# Reading mutations in a minibinder for a (2Fe-2S)-binding protein

The target is a (2Fe-2S)-binding protein from Pseudomonadota.

Target sequence: MPIVHMTVPSGKRIELEVKTGTPIMRAAVDAGTEGIIGECGGAAMCGTCHVLVDEAWLDRLPLMSQNEDDMLECTAVPRQANSRLSCQLRMTEELEGLELTLPERQR

Starting binder sequence: SYYDEYYRRKKMRKVLRKIYKRNYDKYKDEFIEEFPDILSSEDIDEKFESMSDEEFDDFERRFHKIMREIMEEEQ

A model of the two together, with the target as the first chain:
Amino acid sequence: MPIVHMTVPSGKRIELEVKTGTPIMRAAVDAGTEGIIGECGGAAMCGTCHVLVDEAWLDRLPLMSQNEDDMLECTAVPRQANSRLSCQLRMTEELEGLELTLPERQR
Amino acid sequence: SYYDEYYRRKKMRKVLRKIYKRNYDKYKDEFIEEFPDILSSEDIDEKFESMSDEEFDDFERRFHKIMREIMEEEQ
Repeated sequence: MPIVHMTVPSGKRIELEVKTGTPIMRAAVDAGTEGIIGECGGAAMCGTCHVLVDEAWLDRLPLMSQNEDDMLECTAVPRQANSRLSCQLRMTEELEGLELTLPERQR
Repeated sequence: SYYDEYYRRKKMRKVLRKIYKRNYDKYKDEFIEEFPDILSSEDIDEKFESMSDEEFDDFERRFHKIMREIMEEEQ
């Protein structure tokens, strides 16, 4: 089971098991992960699955759709250069060990 | 808070209008069935701006649902 490393708002580091093909947000919500909401269920329409991607991983992510790009302007913590919506990041074997930080709030 | 929700909704109206218009031609059949009130409007931009907060919250929930279903089918 591929693993994602997440630093949650409290500063705690967790390991999230994400089945290949599963959106990272879905796995995080199903696991009860502190600090992620996923209000729209993965449609990239709510901005409540905002994650900050570790610099070493940025160039290895799938391209951002225009919908995701637009929605990142609506996140509660303002968009940064390493911002993504975790519902738009589907787990692959190439993303094993991905490092993410959750912003301090999603609302 | 009320204040945070007010600004979130204000920004979201603009963004979801943009996403709706970008995807309309591709998903016209789904949008016609789900959003007849928007499609009957002669000015879609004005329709989005004139929605009450309750009307917009309802649109947002329905738009989330339909776009999620569309994206899952494209898997």

All structures and outcomes here are computed predictions, not experimental measurements.

## Candidate 1: F63W+M71K

Claim: F63W+M71K and the starting binder bind the target about equally. True or false?

Result: True, they are predicted to bind about equally, so the starting binder remains the running best. In binder helix 3, W63 keeps phenylalanine's packing against target M45 and adds a hydrogen bond to its backbone. Binder K71 packs against target G42 and A43 where methionine made little contact, but brings a positive charge near target R90. Binder H64 also loses its packing on M45, so gains and losses may cancel.

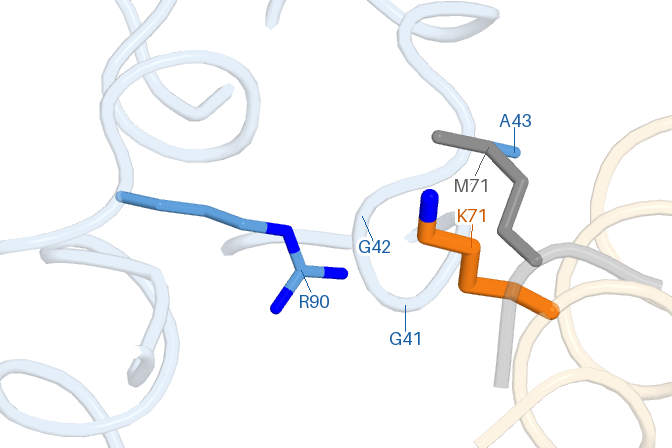
M71K beside target G41, G42, A43 and R90, with the old binder laid onto the new pose, the old side chain gray, the new one orange and target residues blue. Here and below, any dashes link polar atoms that lie close in one sampled model; the text goes by what most predictions agree on, which may be fewer bonds.

## Candidate 2: N23Y

Were the binder to carry N23Y, how would it fare against the running best?

Result: Likely on par, so the mutation is set aside. In binder helix 1, N23 only grazes target N67, whereas the longer tyrosine packs against it and forms a hydrogen bond. The added contact brings no clear predicted benefit.

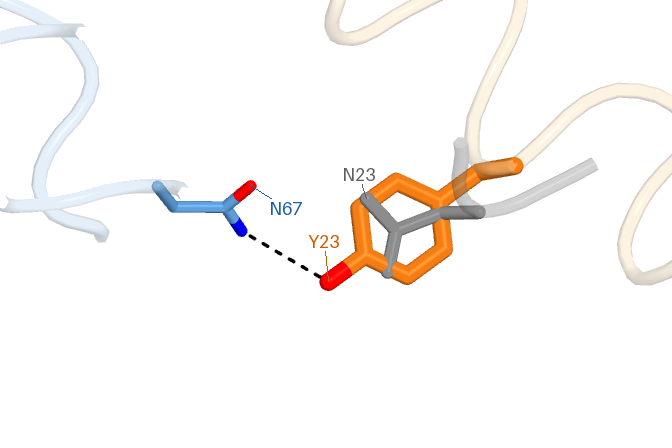
N23Y beside target N67.

## Candidate 3: V15A+H64R

True or false: V15A+H64R would boost the binder's affinity for the target.

Result: True, predicted affinity goes up, and this becomes the running best. In binder helix 1, V15 packs against target D70, M71 and C74; alanine keeps only D70, which binder K18 now touches too. In helix 3, R64 preserves histidine's packing on target M45 and C46 and its hydrogen bond to the M45 backbone. A smaller residue at 15 may let the helix settle more comfortably, but neither mutation can be credited alone.

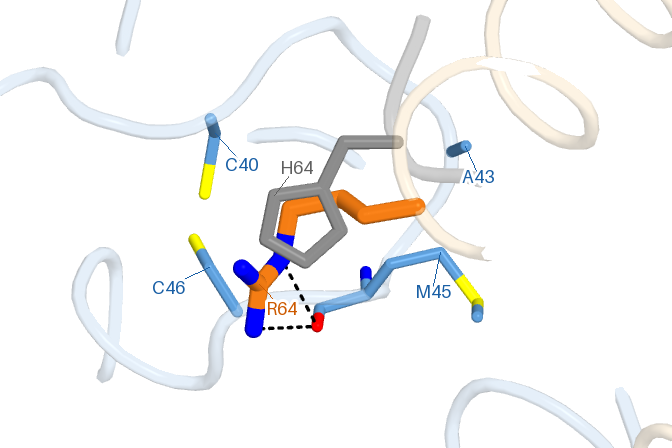
H64R beside target C40, A43, M45 and C46.

## Candidate 4: K11L+L16Y+D53E

Claim: K11L+L16Y+D53E and the running best bind about equally. True or false?

Result: False; the variant is predicted to bind worse and is dropped. In binder helix 1, L11 packs against target C74 as lysine does. L16 brushes target M45 and M71, but Y16 finds no stable contact, and binder position 53 has none before or after. The binder shifts, gaining contacts through helix 3 while its M12, A15 and I19 lose packing on target M71, D70 and M45, respectively. That weakened helix 1 face may explain the loss.

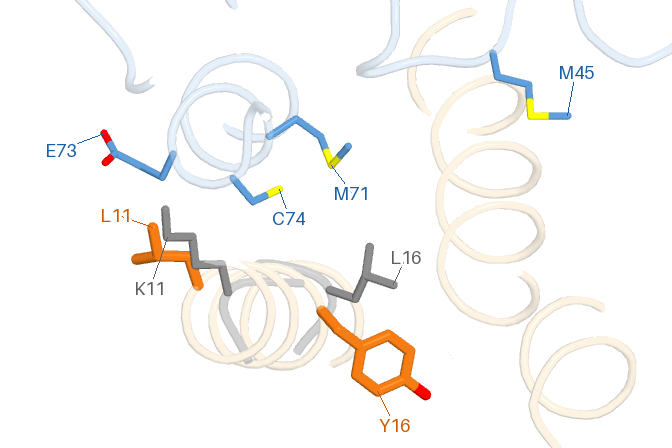
K11L and L16Y with target M45, M71, E73 and C74.

## Candidate 5: K11L+R17A+I32L

How would a binder carrying K11L+R17A+I32L compare with the running best?

Result: It is predicted to fare far worse and is discarded. All three mutations lie in binder helix 1. Lysine's packing on target C74 gives way to a glancing leucine contact with E73 and C74. Binder positions 17 and 32 have no steady contact in either form, so the contacts hardly explain so large a drop.

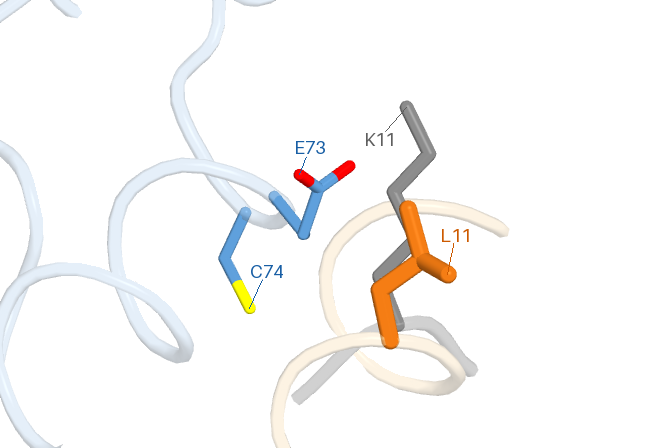
K11L beside target E73 and C74.

## Candidate 6: K11L

True or false: K11L alone would raise affinity.

Result: False; predicted affinity goes down, and K11 stays. Both side chains pack against target C74, so no lost contact accounts for this. Lysine's charge may suit the nearby acidic target E73, or branched leucine may fit less well than a flexible chain. This mutation probably contributes to the previous two losses.

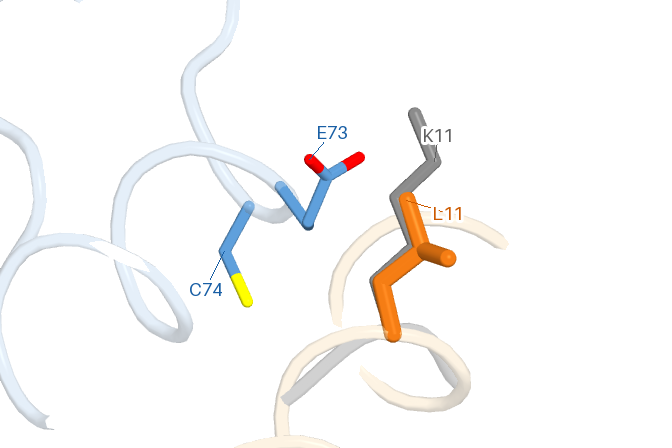
K11L with target E73 and C74.

## Candidate 7: S1P+S40L

Claim: S1P+S40L binds about as well as the running best. True or false?

Result: False; it is predicted to bind worse and is not kept. Both binder positions lie in loops and make no steady target contact before or after. Replacing small polar serines could affect the binder's own conformation, but the contacts offer no explanation.

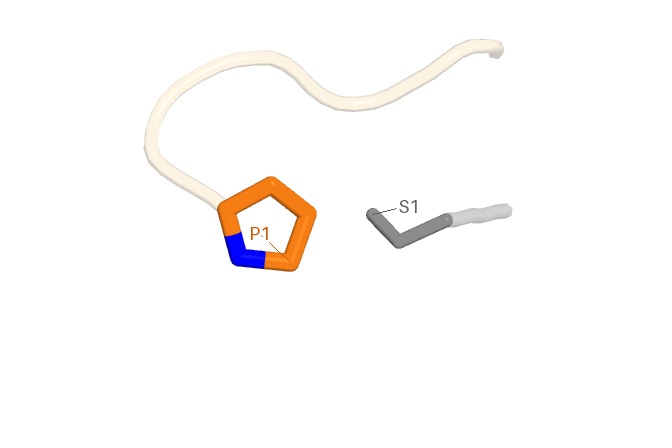
S1P, with the old binder laid onto the new pose and no target residue close enough to draw.

## Candidate 8: S1G+A15V

Were the binder to carry S1G+A15V, how would it fare?

Result: Likely worse than the running best, which stands. Binder position 1 remains out of contact. Restoring valine at 15 recovers packing on target M71 and C74 in addition to D70, yet the prediction declines. This fits a preference for a small side chain against that target helix, although S1G could share the blame.

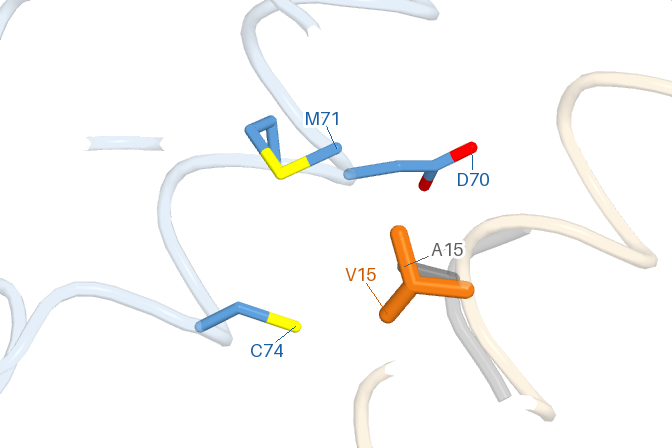
A15V beside target D70, M71 and C74.

## Candidate 9: D53E+R64H

True or false: D53E+R64H would strengthen binding.

Result: False; binding is predicted to weaken, so neither mutation is kept. Binder position 53, in helix 3, stays clear of the target. H64 retains arginine's packing and backbone hydrogen bond at target M45 but trades C46 for C40, while binder R8 gains a hydrogen bond to the target C74 backbone. Arginine's reach may suit this loop better, though D53E prevents a clean comparison.

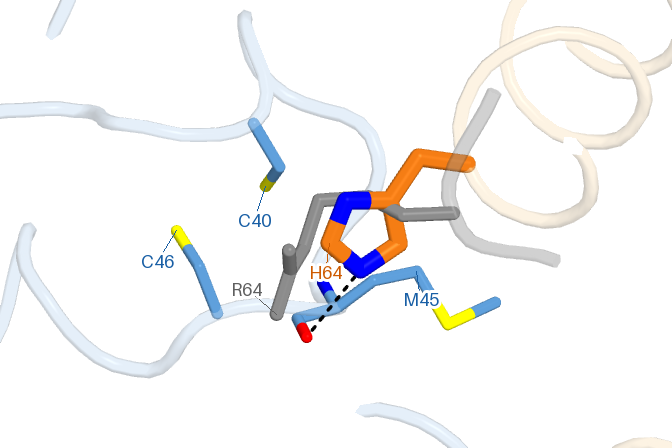
R64H beside target C40, M45 and C46.

## Candidate 10: K11E+K18E

Claim: K11E+K18E and the running best bind about equally. True or false?

Result: False; the variant is predicted to bind far worse and is dropped. In the running best, binder K11 and K18 pack against target C74 and D70. With glutamates there, no reliable bound arrangement emerges. Repulsion is a plausible cause, since both new negative charges would face a target helix carrying D70 and E73.

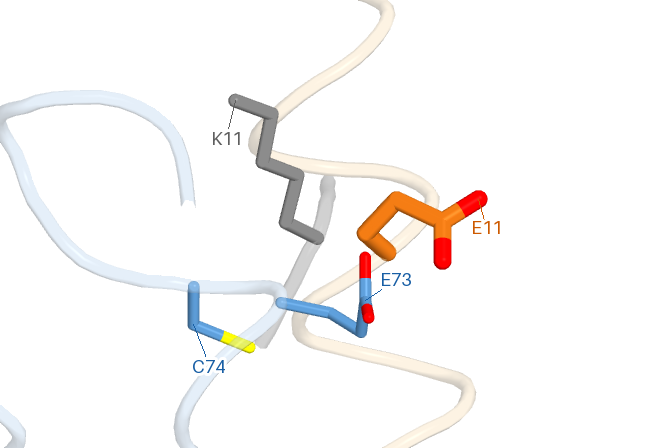
K11E with target E73 and C74.

## Candidate 11: I19M

How would a binder with I19M fare against the running best?

Result: Likely worse, so I19 stays. In binder helix 1, isoleucine packs against target M45, N67 and D70. Methionine keeps M45 and N67 but exchanges D70 for M71. Both are hydrophobic, which suggests that shape matters: compact, branched isoleucine may fill this space better than a longer, flexible chain.

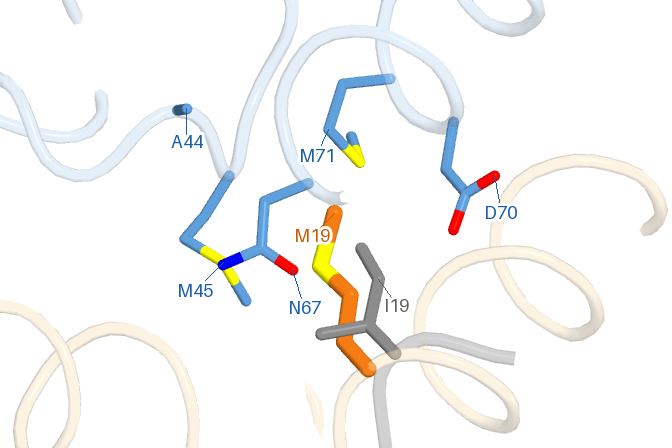
I19M among target A44, M45, N67, D70 and M71.

## Candidate 12: M12L+R64P

True or false: M12L+R64P would boost affinity.

Result: False; predicted affinity stays about level, and the running best is unchanged. In binder helix 1, L12 keeps methionine's packing on target M71 and C74 and adds A43. Proline, which tends to disrupt helices, gives up R64's contacts with target M45 and C46. The binder repositions: its I19 and M67 leave target M45, its E60 meets target A44, and its M71 reaches target N67 and Q88. These new contacts may offset the losses.

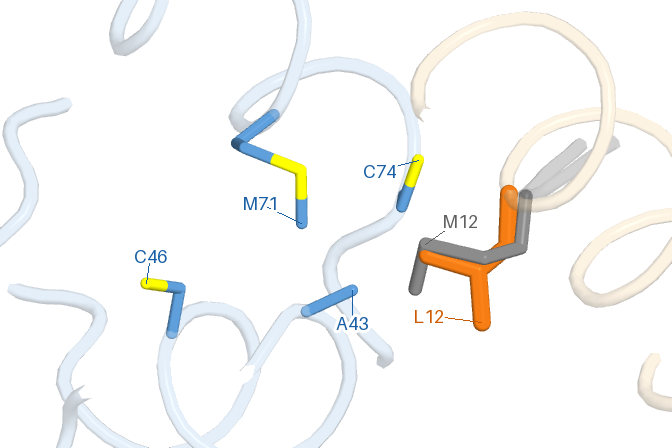
M12L beside target A43, C46, M71 and C74.

## Candidate 13: L16Y+N23E+I44V

Claim: L16Y+N23E+I44V and the running best bind about equally. True or false?

Result: False; the variant is predicted to bind better and becomes the running best. Where binder L16 only brushes target M45 and M71, tyrosine packs against both and hydrogen-bonds to the M45 backbone, a good use of a ring tipped with a hydroxyl. Binder E23 turns a faint contact with target N67 into a hydrogen bond. Position 44, in binder helix 2, stays out of contact, while binder R64 gains a salt bridge to target E39 and packing on C40.

No single mutation can claim the gain. Y16 makes no steady contact in candidate 4, so its fit appears to depend on the accompanying mutations.

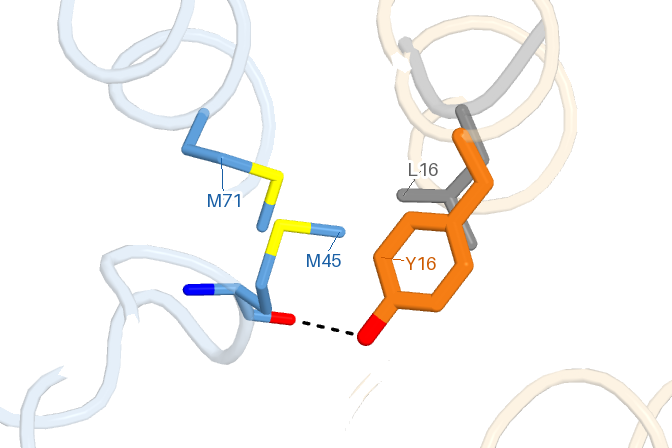
L16Y beside target M45 and M71.

## Candidate 14: R8H+K11M

Were the binder to carry R8H+K11M, how would it fare?

Result: Likely on par with the running best, so neither mutation is adopted. In binder helix 1, R8 hydrogen-bonds to the backbones of target C46 and C74; histidine keeps only the C74 bond and adds packing there. Binder M11 packs against target E73, which K11 now only skims. Positive charge at 11 therefore seems dispensable in this setting, and an unbranched shape may matter more.

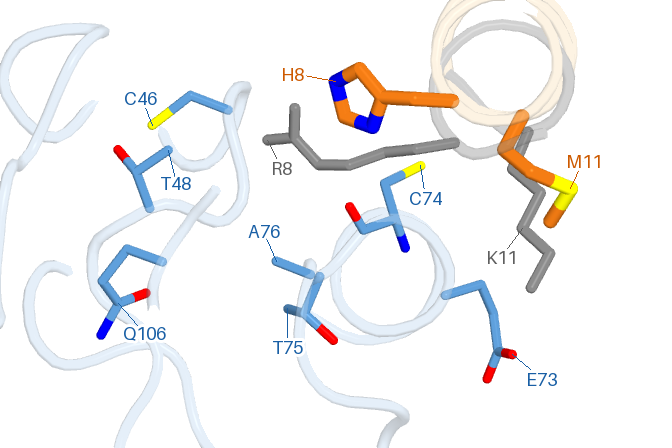
R8H and K11M with target C46, T48, E73, C74, T75, A76 and Q106.

## Candidate 15: K18V

True or false: K18V would increase affinity.

Result: True, predicted affinity rises, making this the running best. In binder helix 1, K18 packs against target D70 without a salt bridge, and the shorter valine scarcely reaches it. Elsewhere, binder E23 gains packing on target M45, and binder I19 loses target M71. Binder R64 moves its packing from target C40 to E39 and its backbone hydrogen bond from M45 to C46. Trimming the lysine may let the whole interface seat better.

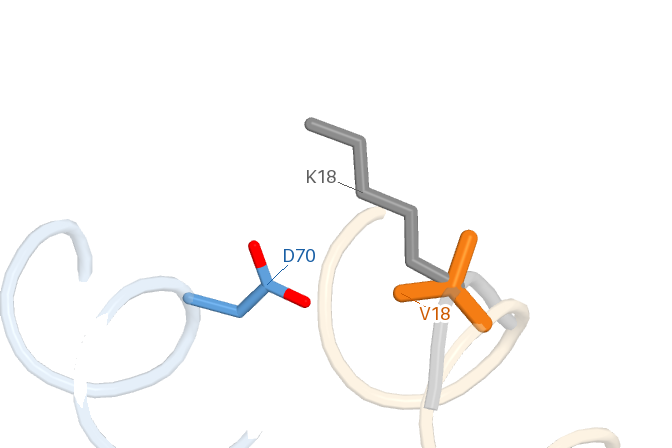
K18V beside target D70.

## Candidate 16: R64K

Claim: R64K and the running best bind about equally. True or false?

Result: False; the variant is predicted to bind worse, so R64 stays. Lysine keeps the salt bridge to target E39 and the packing on C46, but loses the packing on E39 and the hydrogen bond to the C46 backbone. In this pose, charge alone seems insufficient: arginine's broad guanidinium group can serve an acid and a backbone carbonyl at once.

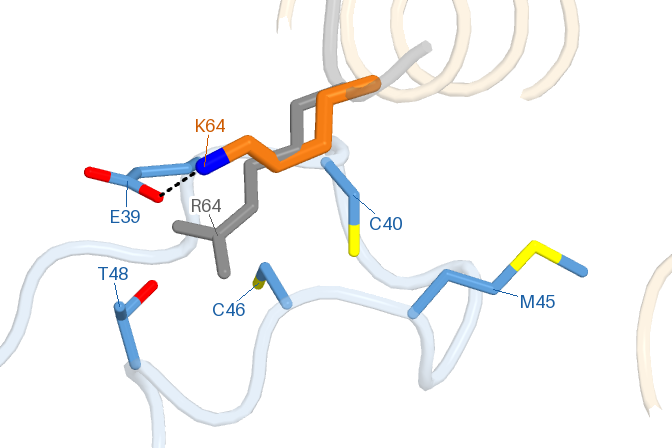
R64K among target E39, C40, M45, C46 and T48.

## Candidate 17: S1P+K11L+F63M

How would S1P+K11L+F63M fare relative to the running best?

Result: It is predicted to fare far worse and is discarded. In the running best, binder S1 has no steady contact, K11 grazes target E73 and C74, and F63 packs against target M45. The variant yields no dependable pose, so its contacts cannot be compared. K11L is already unfavorable alone, and removing the aromatic ring beside M45 may compound it.

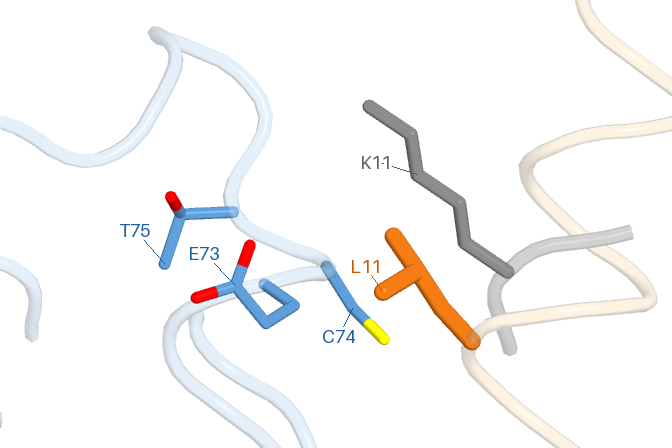
K11L with target E73, C74 and T75, the variant laid onto the earlier design's pose.

## Candidate 18: Y16H+F63W

True or false: Y16H+F63W would improve binding.

Result: False; predicted binding weakens, and the running best stands. Binder H16 keeps tyrosine's packing and backbone hydrogen bond at target M45 but loses target M71. W63 packs against M45 as phenylalanine does. Binder I19 and E23 both lose M45, while R8 gains contacts with target C74 and A76. Since F63W is tolerated in candidate 1, the smaller ring at 16 is a suspect, though not a proven cause.

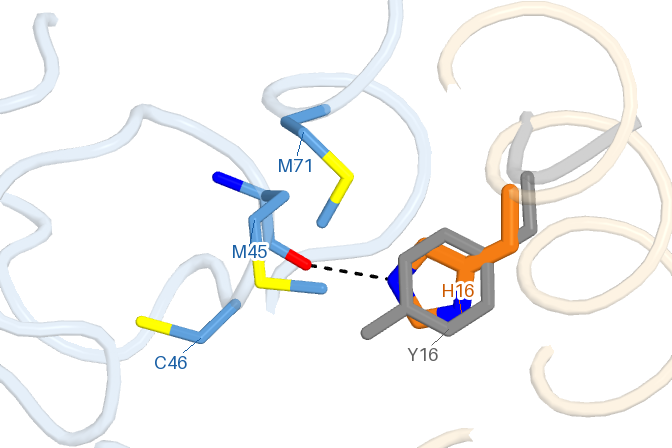
Y16H beside target M45, C46 and M71.

## What the target wants

The best design overall is candidate 15, carrying V15A+L16Y+K18V+N23E+I44V+H64R. It is predicted to bind far better than the starting binder, with a confidently modelled interface.

Final binder sequence: SYYDEYYRRKKMRKAYRVIYKREYDKYKDEFIEEFPDILSSEDVDEKFESMSDEEFDDFERRFRKIMREIMEEEQ

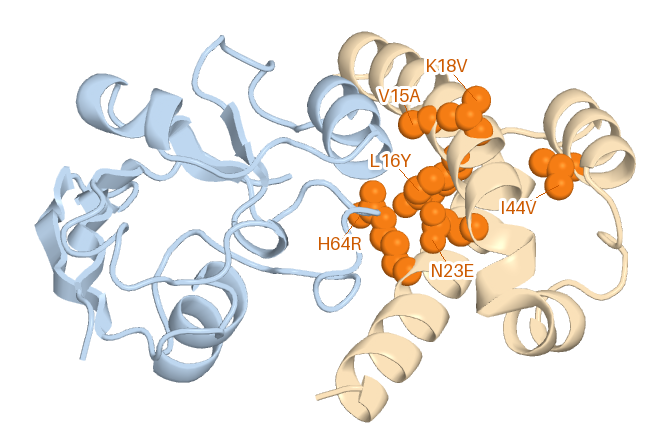
The final complex, with the target pale blue, the binder pale orange and side chains that differ from the start as orange spheres.

The predictions favor a hydrophobic cradle around target M45, built from binder Y16, I19, F63 and M67. Position 16 suits a ring that can bond to the M45 backbone while reaching target M71, and position 19 prefers isoleucine to methionine.

Against the target's helix, binder M12 supplies hydrophobic packing on M71 and C74. Binder R22 forms a salt bridge with target D70 and, like binder E23, hydrogen-bonds to target N67. Short side chains are favored at binder positions 15 and 18, even though they touch the target less.

Along the target's glycine-rich loop, the predictions favor arginine at binder position 64, pairing with E39 and bonding to the C46 backbone. Binder R68 bonds to the backbone from target G38 to C40, and binder M71 covers target G41 to A43.

The predictions argue against leucine at binder position 11, lysine at 64, and paired negative charges at 11 and 18 facing the acidic target helix. They also favor caution away from the interface, where mutations can lower predicted binding without touching the target.